The target is a helix-turn-helix transcriptional regulator from Bacillales.

Target sequence: MKNEALITARKNNGLTQEKLALKLEYSKATVSNWENGYSNPSLSDAFKVSEILNEDINVLFSDLKVQVQCTSSFLSNSEAI

Starting antibody Fv, numbered sequentially along each chain: VH: EVQLVESGGGLVQPGGSLRLSCAASGFTLSSRNMHWVRQAPGKGLEWVSAILALSGLTYYADSVKGRFTISRDNSKNTLYLQMNSLRAEDTAVYYCAREMSNFFTRSRGLDVWGQGTLVTVSS VL: DIQMTQSPSSLSASVGDRVTITCQASQDIRKYLNWYQQKPGKAPKLLIYDATKLQTGVPSRFSGSGSGTDFTFTISSLQPEDIATYYCQQSNNYPFTFGQGTKVEIK

Predicted structure:
């Protein structure tokens, strides 16, 4: 299933799949696979995409909600370390 | 206690260069998006630049693009602004500012500010 | 660039008065509007983020409302320590942009 929220956020930032991929240091194919639902980003990549696109992570990756709640603990630990 | 302390301001001639430093204490600088904001004497606030925590991407106001470079040194917990080709209109107090951290939202208010350092560009 | 227009540029009010400052964005910035207080000779201080949310440690007499392009900042009962210049600032798009400021004085 296509991730329409990710596609929309990328386009609202004026980015092609290739330009977003370059900012993430990934291939265009990786971004395409995320957008088409063929793969999911890792949680750390999802946070980086949220940062780059200036959009809430739960808006971009709604099917990761359970993982994102668990990551509150992960994010806190990263700041502490 | 969370603190930001700017230094490196001073008097410089047009066309000159200056490097501002912002020493952070009480938090890990690289874990937060960091900003420079300036205020010309008697004027309002103007956003200058940002560096993003995770991606390391940098952004600049059009008025400073190509002349200013934001950077950080994680080993010194310090943010920098390298200012080249300075002009009279760059005269301002320069603040470094930390962006707030909300885990899952793009809440991007600037929650900690330094005291500012004055840069005067004059013949 | 998104232009932020504040009204009024300055105001005088009595202690205890309700003070309202407006901020208009030149395009839709959703909820991503922040309010800062700056006292003379001091750095700005974040009061309100995401248009309506009070920053930790900020007195409850400060509030914000609005979304999209039209935003309001309110001091429900002006206190002597609230003499300052207030700025709105959008964080929806680069470059981040500030309003021109509103100077609040006690008459």
């Amino acid at each position: 299933m296509k991730n329409e929220a990710l596609i929309t956020a990328r386009k609202n930032n004026g980015l092609t799949q290739e330009k977003l991929a370059l900012k993430l240091e990934y291939s265009k194919a990786t971004v395409s696979n995320w957008e088409n639902g063929y793969s999911n980003p890792s949680l750390s990549d999802a946070f980086k995409v949220s940062e780059i696109l200036n959009e809430d992570i739960n808006v971009l990756f709604s099917d990761l909600k359970v993982q994102v709640q668990c990551t509150s603990s992960f994010l806190s630990n990263s700041e502490a370390i | 206690e969370v603190q930001l302390v700017e230094s490196g301001g001073g008097l410089v001639q047009p066309g000159g260069s200056l490097r501002l430093s912002c020493a952070a204490s009480g938090f890990t600088l690289s874990s937060r998006n960091m900003h420079w904001v300036r205020q010309a004497p008697g004027k309002g606030l103007e956003w200058v630049s940002a560096i993003l925590a995770l991606s390391g991407l940098t952004y600049y106001a059009d008025s400073v693009k190509g002349r200013f470079t934001i950077s950080r040194d994680n080993s010194k917990n310090t943010l920098y602004l390298q200012m080249n080709s300075l002009r009279a209109e760059d005269t301002a107090v320069y603040y470094c500012a930390r962006e707030m951290s909300n885990f899952f939202t793009r809440s991007r208010g600037l929650d900690v500010w330094g005291q500012g350092t004055l840069v005067t560009v004059s013949s | 660039d998104i232009q932020m227009t504040q009204s009024p540029s300055s105001l005088s009010a009595s202690v205890g008065d309700r003070v309202t400052i407006t901020c208009q964005a030149s395009q839709d910035i959703r909820k991503y509007l922040n309010w800062y207080q700056q006292k003379p000779g001091k750095a700005p201080k974040l009061l309100i983020y995401d248009a309506t949310k009070l920053q930790t440690g900020v007195p409850s007499r400060f509030s914000g409302s609005g979304s999209g392009t039209d935003f309001t900042f309110t001091i429900s009962s002006l206190q002597p320590e609230d003499i300052a210049t207030y700025y709105c600032q959008q964080s929806n798009n680069y470059p981040f942009t500030f309003g021109q400021g509103t100077k609040v004085e006690i008459k």

Structures and binding outcomes alike are computed predictions, not measurements.

How does the starting design respond to heavy L54→Y in CDR-H2, with heavy R106→T and R108→N in CDR-H3?

Prediction: The variant is predicted to bind much worse, and no reliable pose emerges. Originally, heavy L54 rests against target F47, K48 and E51, while heavy R106 lies along target S50, N54 and E55. Heavy R108 only grazes target N54. A bulkier tyrosine or a shorter threonine may disturb the fit, but their effects cannot be separated.

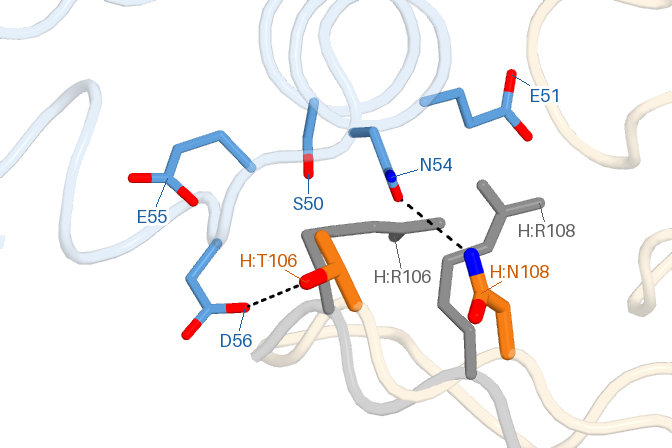
Heavy R106→T and R108→N near target N54, E55 and D56, with old side chains gray, new ones orange and target residues blue. Throughout, dashed lines are the polar contacts of just the one model drawn; the text counts only contacts that most of the models share.

What happens with heavy L52→V in CDR-H2 and light R30→I in CDR-L1?

Prediction: Predicted binding is greatly reduced, with no dependable placement on the target. In the current lead, still the starting design, heavy L52 touches target E51 and light R30 forms a salt bridge with target E55. Valine shortens the reach of the first, and uncharged isoleucine cannot supply the second.

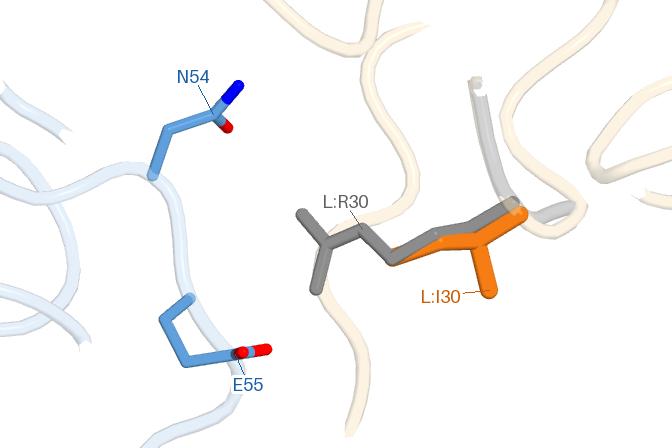
Light R30→I near target N54 and E55, overlaid on the earlier design's pose.

What about two conservative mutations, heavy S101→T in CDR-H3 and light R30→K?

Prediction: This variant is predicted to bind worse. Threonine keeps serine's hydrogen bond to target E79, but lysine, though still positive, loses the salt bridge to target E55. Light Y32 also loses its hydrogen bond to target D56. Arginine's longer reach may matter here as well as its charge.

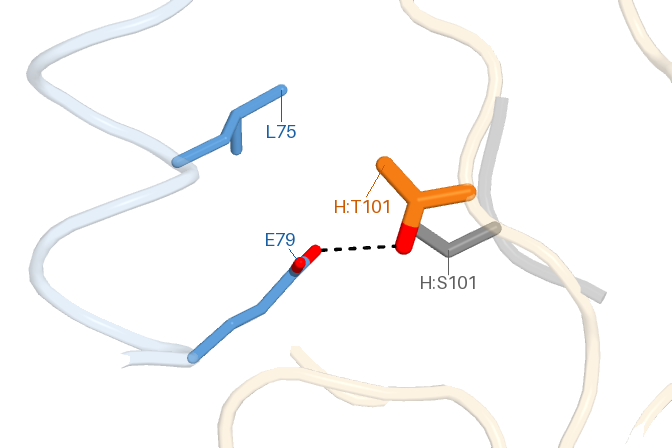
Heavy S101→T beside target L75 and E79.

How do heavy L54→V, heavy F103→G in CDR-H3 and light S91→P in CDR-L3 fare together?

Prediction: Predicted binding falls sharply. Valine keeps leucine's partners, and proline retains the backbone hydrogen bond to target N54. Glycine, however, removes the ring that lay against target L75 and S76, and may loosen the loop. Heavy S55, T105 and R106 each lose some packing, although heavy R108 gains a hydrogen bond to target N54.

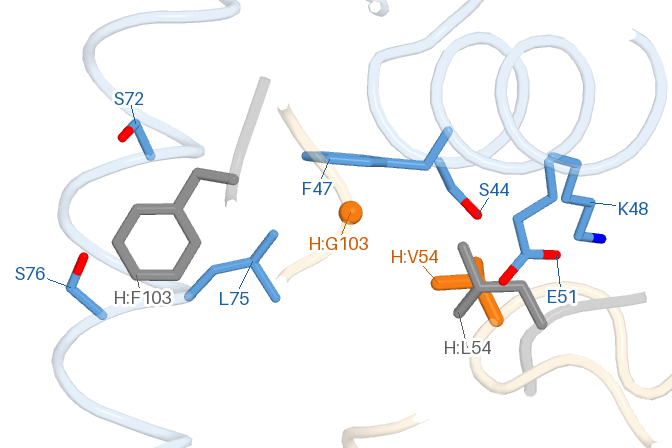
Heavy L54→V and F103→G near target F47, K48, E51, L75 and S76.

What follows from heavy L52→S and L54→Y, combined with heavy F104→Y in CDR-H3?

Prediction: The model binds far worse in the prediction and has no trustworthy pose. In the current lead, heavy F104 nestles against target I57 and V68, and the two leucines flank target E51. All three mutations add hydroxyls at positions used for packing, which may be costly if those groups find no partners.

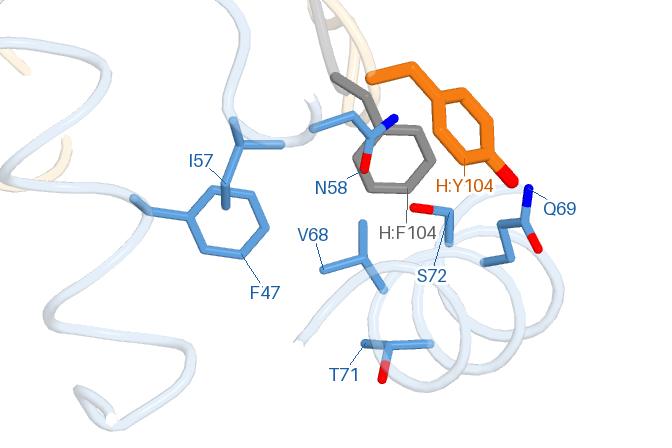
Heavy F104→Y near target I57, V68 and S72.

What is the effect of heavy N33→T in CDR-H1 with heavy F103→Y?

Prediction: The variant is predicted to bind better, and both mutations carry forward into the current lead. Heavy position 33 only brushes target E51 with either residue. The new tyrosine keeps contact with target L75, trades target S76 for F47 and hydrogen-bonds to target E79, while heavy R106 leaves target S50. A ring with a polar tip plausibly suits this hydrophobic patch with an acidic edge, though neither mutation is tested alone.

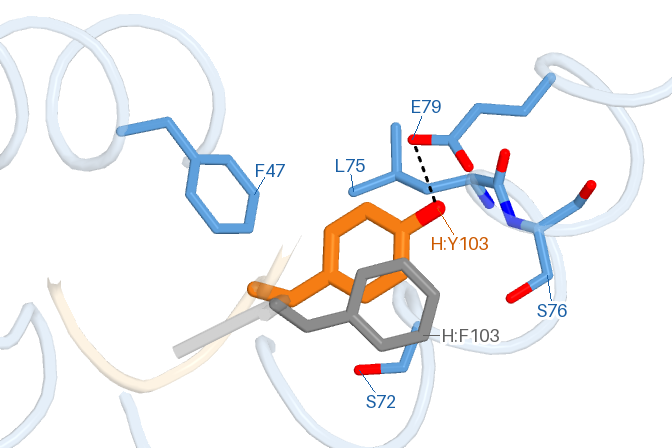
Heavy F103→Y among target F47, L75, S76 and E79.

How does the current lead take heavy L54→F, heavy R106→S and light R30→K?

Prediction: Predicted binding is much reduced, and the pose is unresolved. Phenylalanine enlarges the side chain facing target F47, K48 and E51. Serine is probably too short to cover target N54 and E55 as heavy R106 does, and lysine has already failed once to keep the light R30 salt bridge.

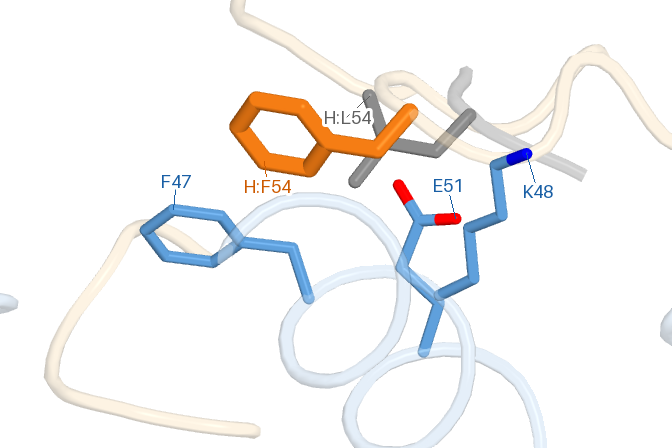
Heavy L54→F facing target F47, K48 and E51.

What do heavy L54→I and L57→S, both in CDR-H2, do?

Prediction: The pair is predicted to bind far worse. Isoleucine keeps leucine's partners, but serine exchanges packing on target K23 and I52 for a hydrogen bond to the K23 backbone. Heavy L52 and Y59 pick up those packing partners, yet heavy T105 and R106 lose contacts with the target's N54–D56 loop. The damage may therefore extend beyond the mutated sites.

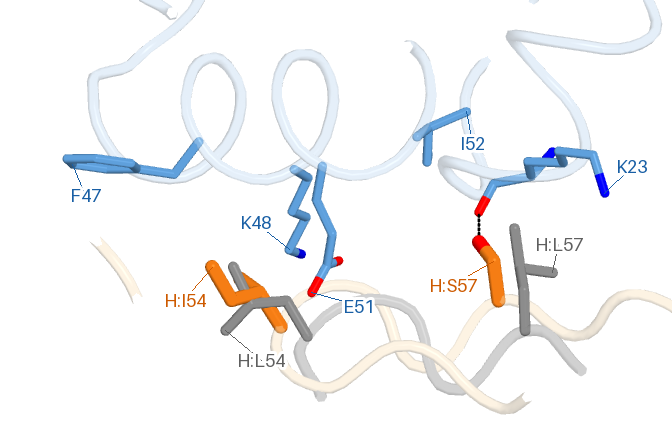
Heavy L54→I and L57→S near target K23, F47, K48, E51 and I52.

What is the result of heavy L52→R, L57→V and Y103→K?

Prediction: Predicted binding drops steeply, with no credible pose. Arginine near target E51 and lysine near target E79 look complementary in charge, but both replace side chains that pack on the target. Valine also offers less reach toward target K23 and I52. Nearby opposite charges evidently do not guarantee a fit.

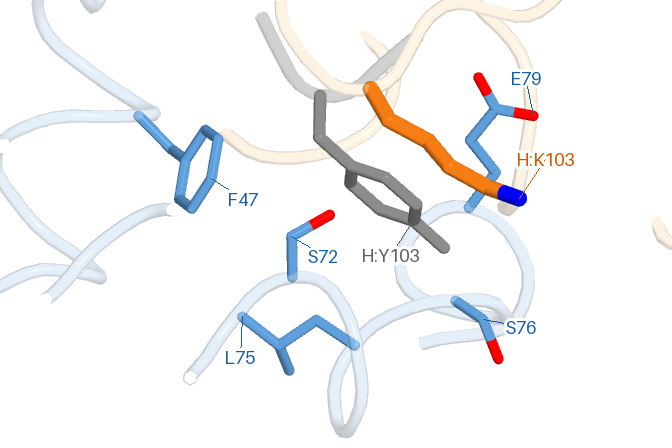
Heavy Y103→K near target F47, L75 and E79.

How do heavy R32→Y in CDR-H1 and heavy F104→N compare with the current lead?

Prediction: They are predicted to bind much worse. Heavy position 32 has no lasting target contact before or after. Heavy F104, which in the current lead lies against target V68 and S72, gives way to an asparagine with only a hydrogen bond to S72. Heavy L54 and S55 also lose target K48. New hydrogen bonds to target N54 apparently cannot offset the lost packing.

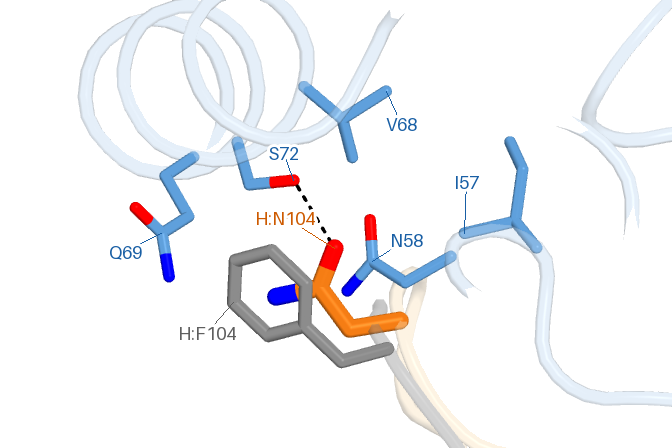
Heavy F104→N near target V68 and S72.

What if CDR-H2 receives heavy L54→F, S55→T and L57→S?

Prediction: A large reduction in predicted binding follows. Threonine preserves serine's side-chain and backbone hydrogen bonds to target E51. Phenylalanine keeps target F47 and E51 but loses K48, and the new serine holds neither target K23 nor I52. Lost packing is a likelier cause than any change in hydrogen bonding.

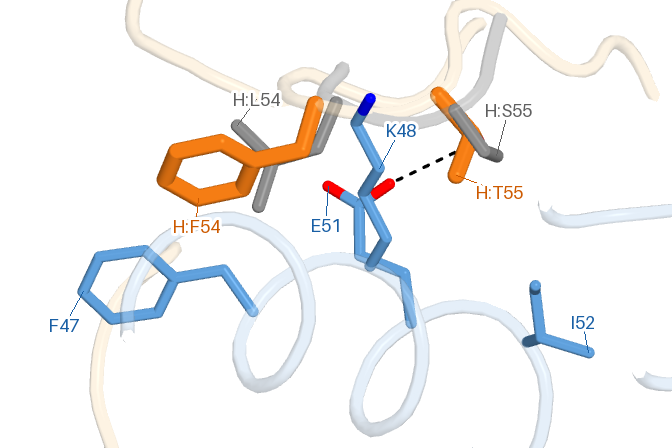
Heavy S55→T and L54→F beside target F47, K48, E51 and I52.

How does a variant with heavy L54→I, S55→N and Y103→Q perform?

Prediction: It is predicted to bind far worse, and its placement is uncertain. Asparagine replaces the small hydroxyl that bonds to target E51, isoleucine moves a branch closer to the backbone, and glutamine removes the ring against target F47 and L75. Any of these could contribute.

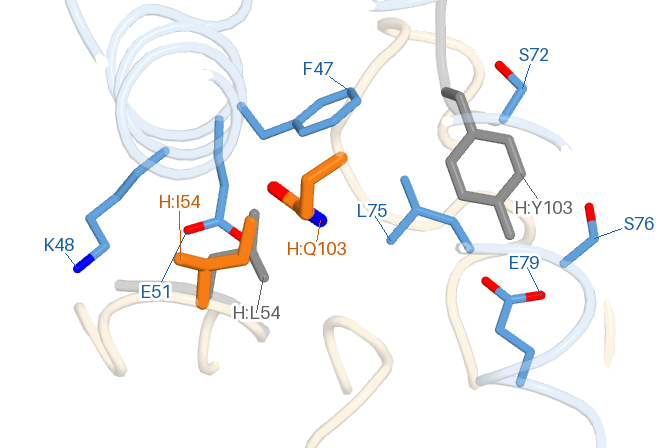
Heavy Y103→Q and L54→I near target F47, E51, L75 and E79, overlaid on the earlier design's pose.

What comes of heavy L52→M with heavy L54→S?

Prediction: Predicted binding is strongly reduced. Methionine still leans on target E51. Serine adds a hydrogen bond to that residue and keeps target K48, but gives up packing on target F47 and E51. Heavy S55 also loses target I52. The extra polar contact seems a poor exchange for leucine's hydrophobic surface.

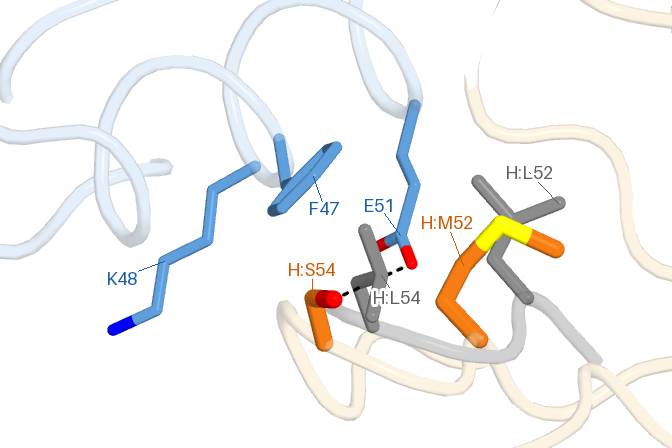
Heavy L54→S and L52→M near target F47, K48 and E51.

What happens when heavy S55→T accompanies heavy F104→Y?

Prediction: The variant is predicted to bind worse. Threonine keeps all of serine's partners. Tyrosine retains target V68 and S72, adds F47, and hydrogen-bonds to the target backbone at S72 and, through its own backbone, at I57. These contacts do not explain the decline.

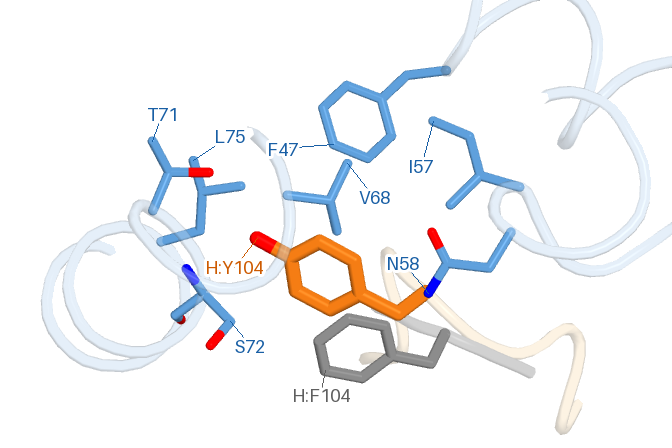
Heavy F104→Y among target F47, I57, V68 and S72.

What about heavy Y103→L and R108→N, together with light Y32→R in CDR-L1?

Prediction: Predicted binding is improved, and all three mutations join the current lead. Light R32 trades tyrosine's hydrogen bond to target D56 for a salt bridge with target E55, plus packing and a hydrogen bond to the backbone at target N54. Heavy N108 hydrogen-bonds to N54, which the arginine only skimmed. Heavy L103 keeps target F47 but releases L75 and E79, and heavy F104 now reaches F47 too. Despite small losses elsewhere, a closer hold on target N54 and E55 may explain the gain. No mutation earns sole credit, and heavy R108→N also appears in the first, poorly ranked variant.

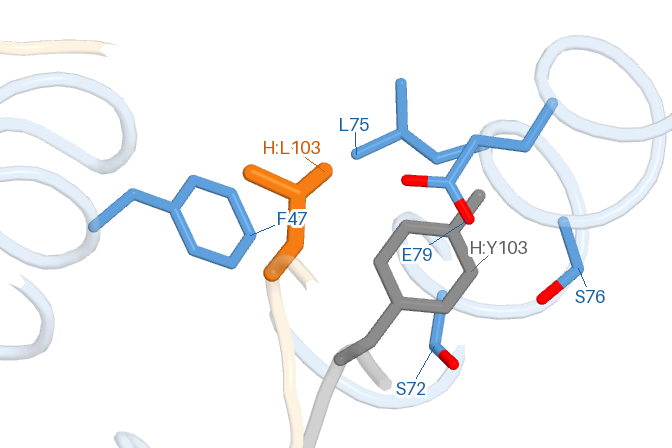
Heavy Y103→L near target F47, L75 and E79.

How does the current lead respond to heavy Y59→D in CDR-H2 and light R32→G?

Prediction: It is predicted to bind much worse, and no convincing pose is found. Heavy Y59 hydrogen-bonds to target K23 in the current lead, and aspartate may be too short to do so despite its favorable charge. Glycine removes the whole side chain that engages target N54 and E55.

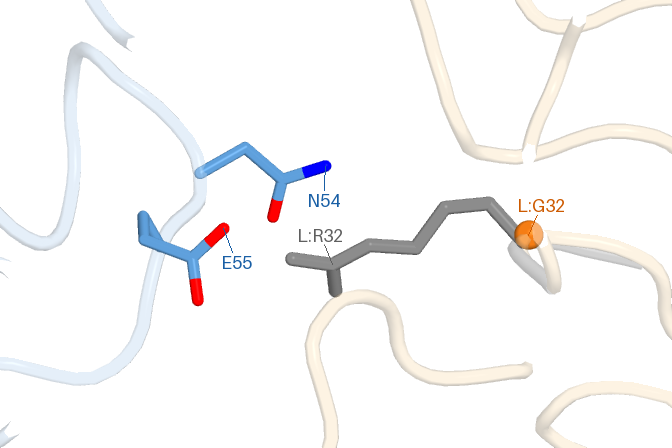
Light R32→G near target N54 and E55, overlaid on the earlier design's pose.

What is the effect of heavy L103→V with light R32→E?

Prediction: Predicted binding is far weaker, without a reliable pose. Glutamate puts a negative charge where arginine pairs with target E55, so repulsion is plausible. Valine may also fall short of target F47, which leucine reaches.

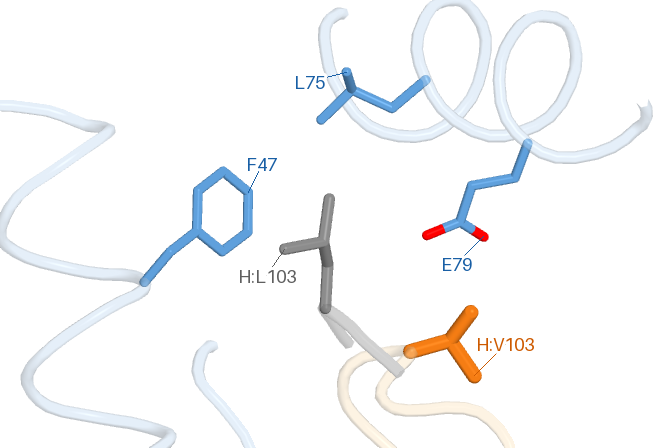
Heavy L103→V near target F47, L75 and E79, overlaid on the earlier design's pose.

What do heavy L57→V, N102→D and R106→Y produce, the latter two in CDR-H3?

Prediction: This combination is predicted to bind much worse. Valine keeps target K23 and I52, while aspartate loses asparagine's faint contact with target E79. Tyrosine hydrogen-bonds to target N54 and the E55 backbone but loses arginine's contacts with target E51 and D56. Heavy F104 also leaves target V68 and S72. That lost packing, or a more negative loop facing an acidic surface, could be responsible.

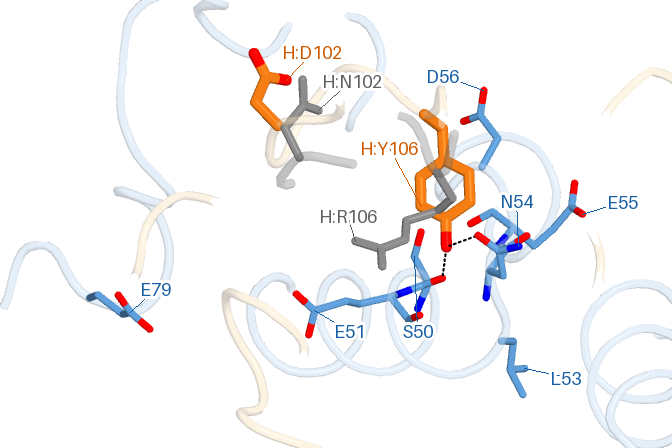
Heavy R106→Y and N102→D near target E51, N54, E55, D56 and E79.

The best design overall carries heavy N33→T, F103→L and R108→N with light Y32→R. It has a confidently modelled interface and is predicted to bind far better than the start.

Final sequence: VH: EVQLVESGGGLVQPGGSLRLSCAASGFTLSSRTMHWVRQAPGKGLEWVSAILALSGLTYYADSVKGRFTISRDNSKNTLYLQMNSLRAEDTAVYYCAREMSNLFTRSNGLDVWGQGTLVTVSS VL: DIQMTQSPSSLSASVGDRVTITCQASQDIRKRLNWYQQKPGKAPKLLIYDATKLQTGVPSRFSGSGSGTDFTFTISSLQPEDIATYYCQQSNNYPFTFGQGTKVEIK

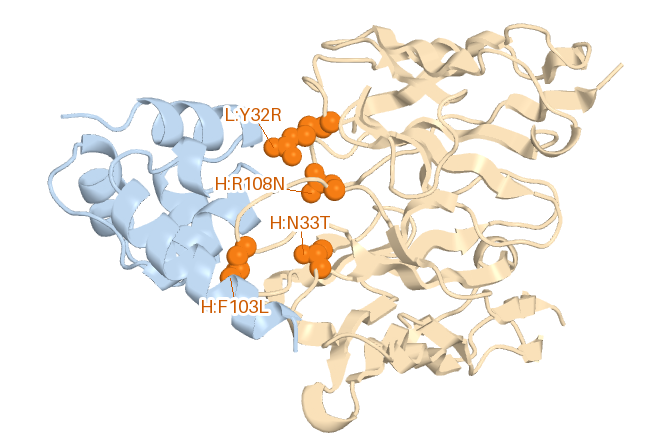
The final complex, with the target pale blue, the binder pale orange and side chains that differ from the start as orange spheres.

The predictions favor a binder that grips target E51, covers the hydrophobic surface nearby and meets the N54–D56 loop with polar and positive groups. In CDR-H2, that means backbone hydrogen bonds to target E51 from heavy A53, L54 and S55, a small hydroxyl at heavy 55, and leucines at heavy 52, 54 and 57. In CDR-H3, they favor leucine or an aromatic ring at heavy 103 and phenylalanine at heavy 104, covering target F47, V68 and S72. Around target N54 and E55, they favor arginines at heavy 106, light 30 and light 32, with asparagine at heavy 108.

They disfavor shrinking these side chains, trading hydrophobic packing for a lone hydrogen bond, and placing negative charge near target E55. Every variant that replaces heavy L54 is predicted to bind much worse, even with a similar residue. Because mutations always come in groups, each positional preference remains an inference.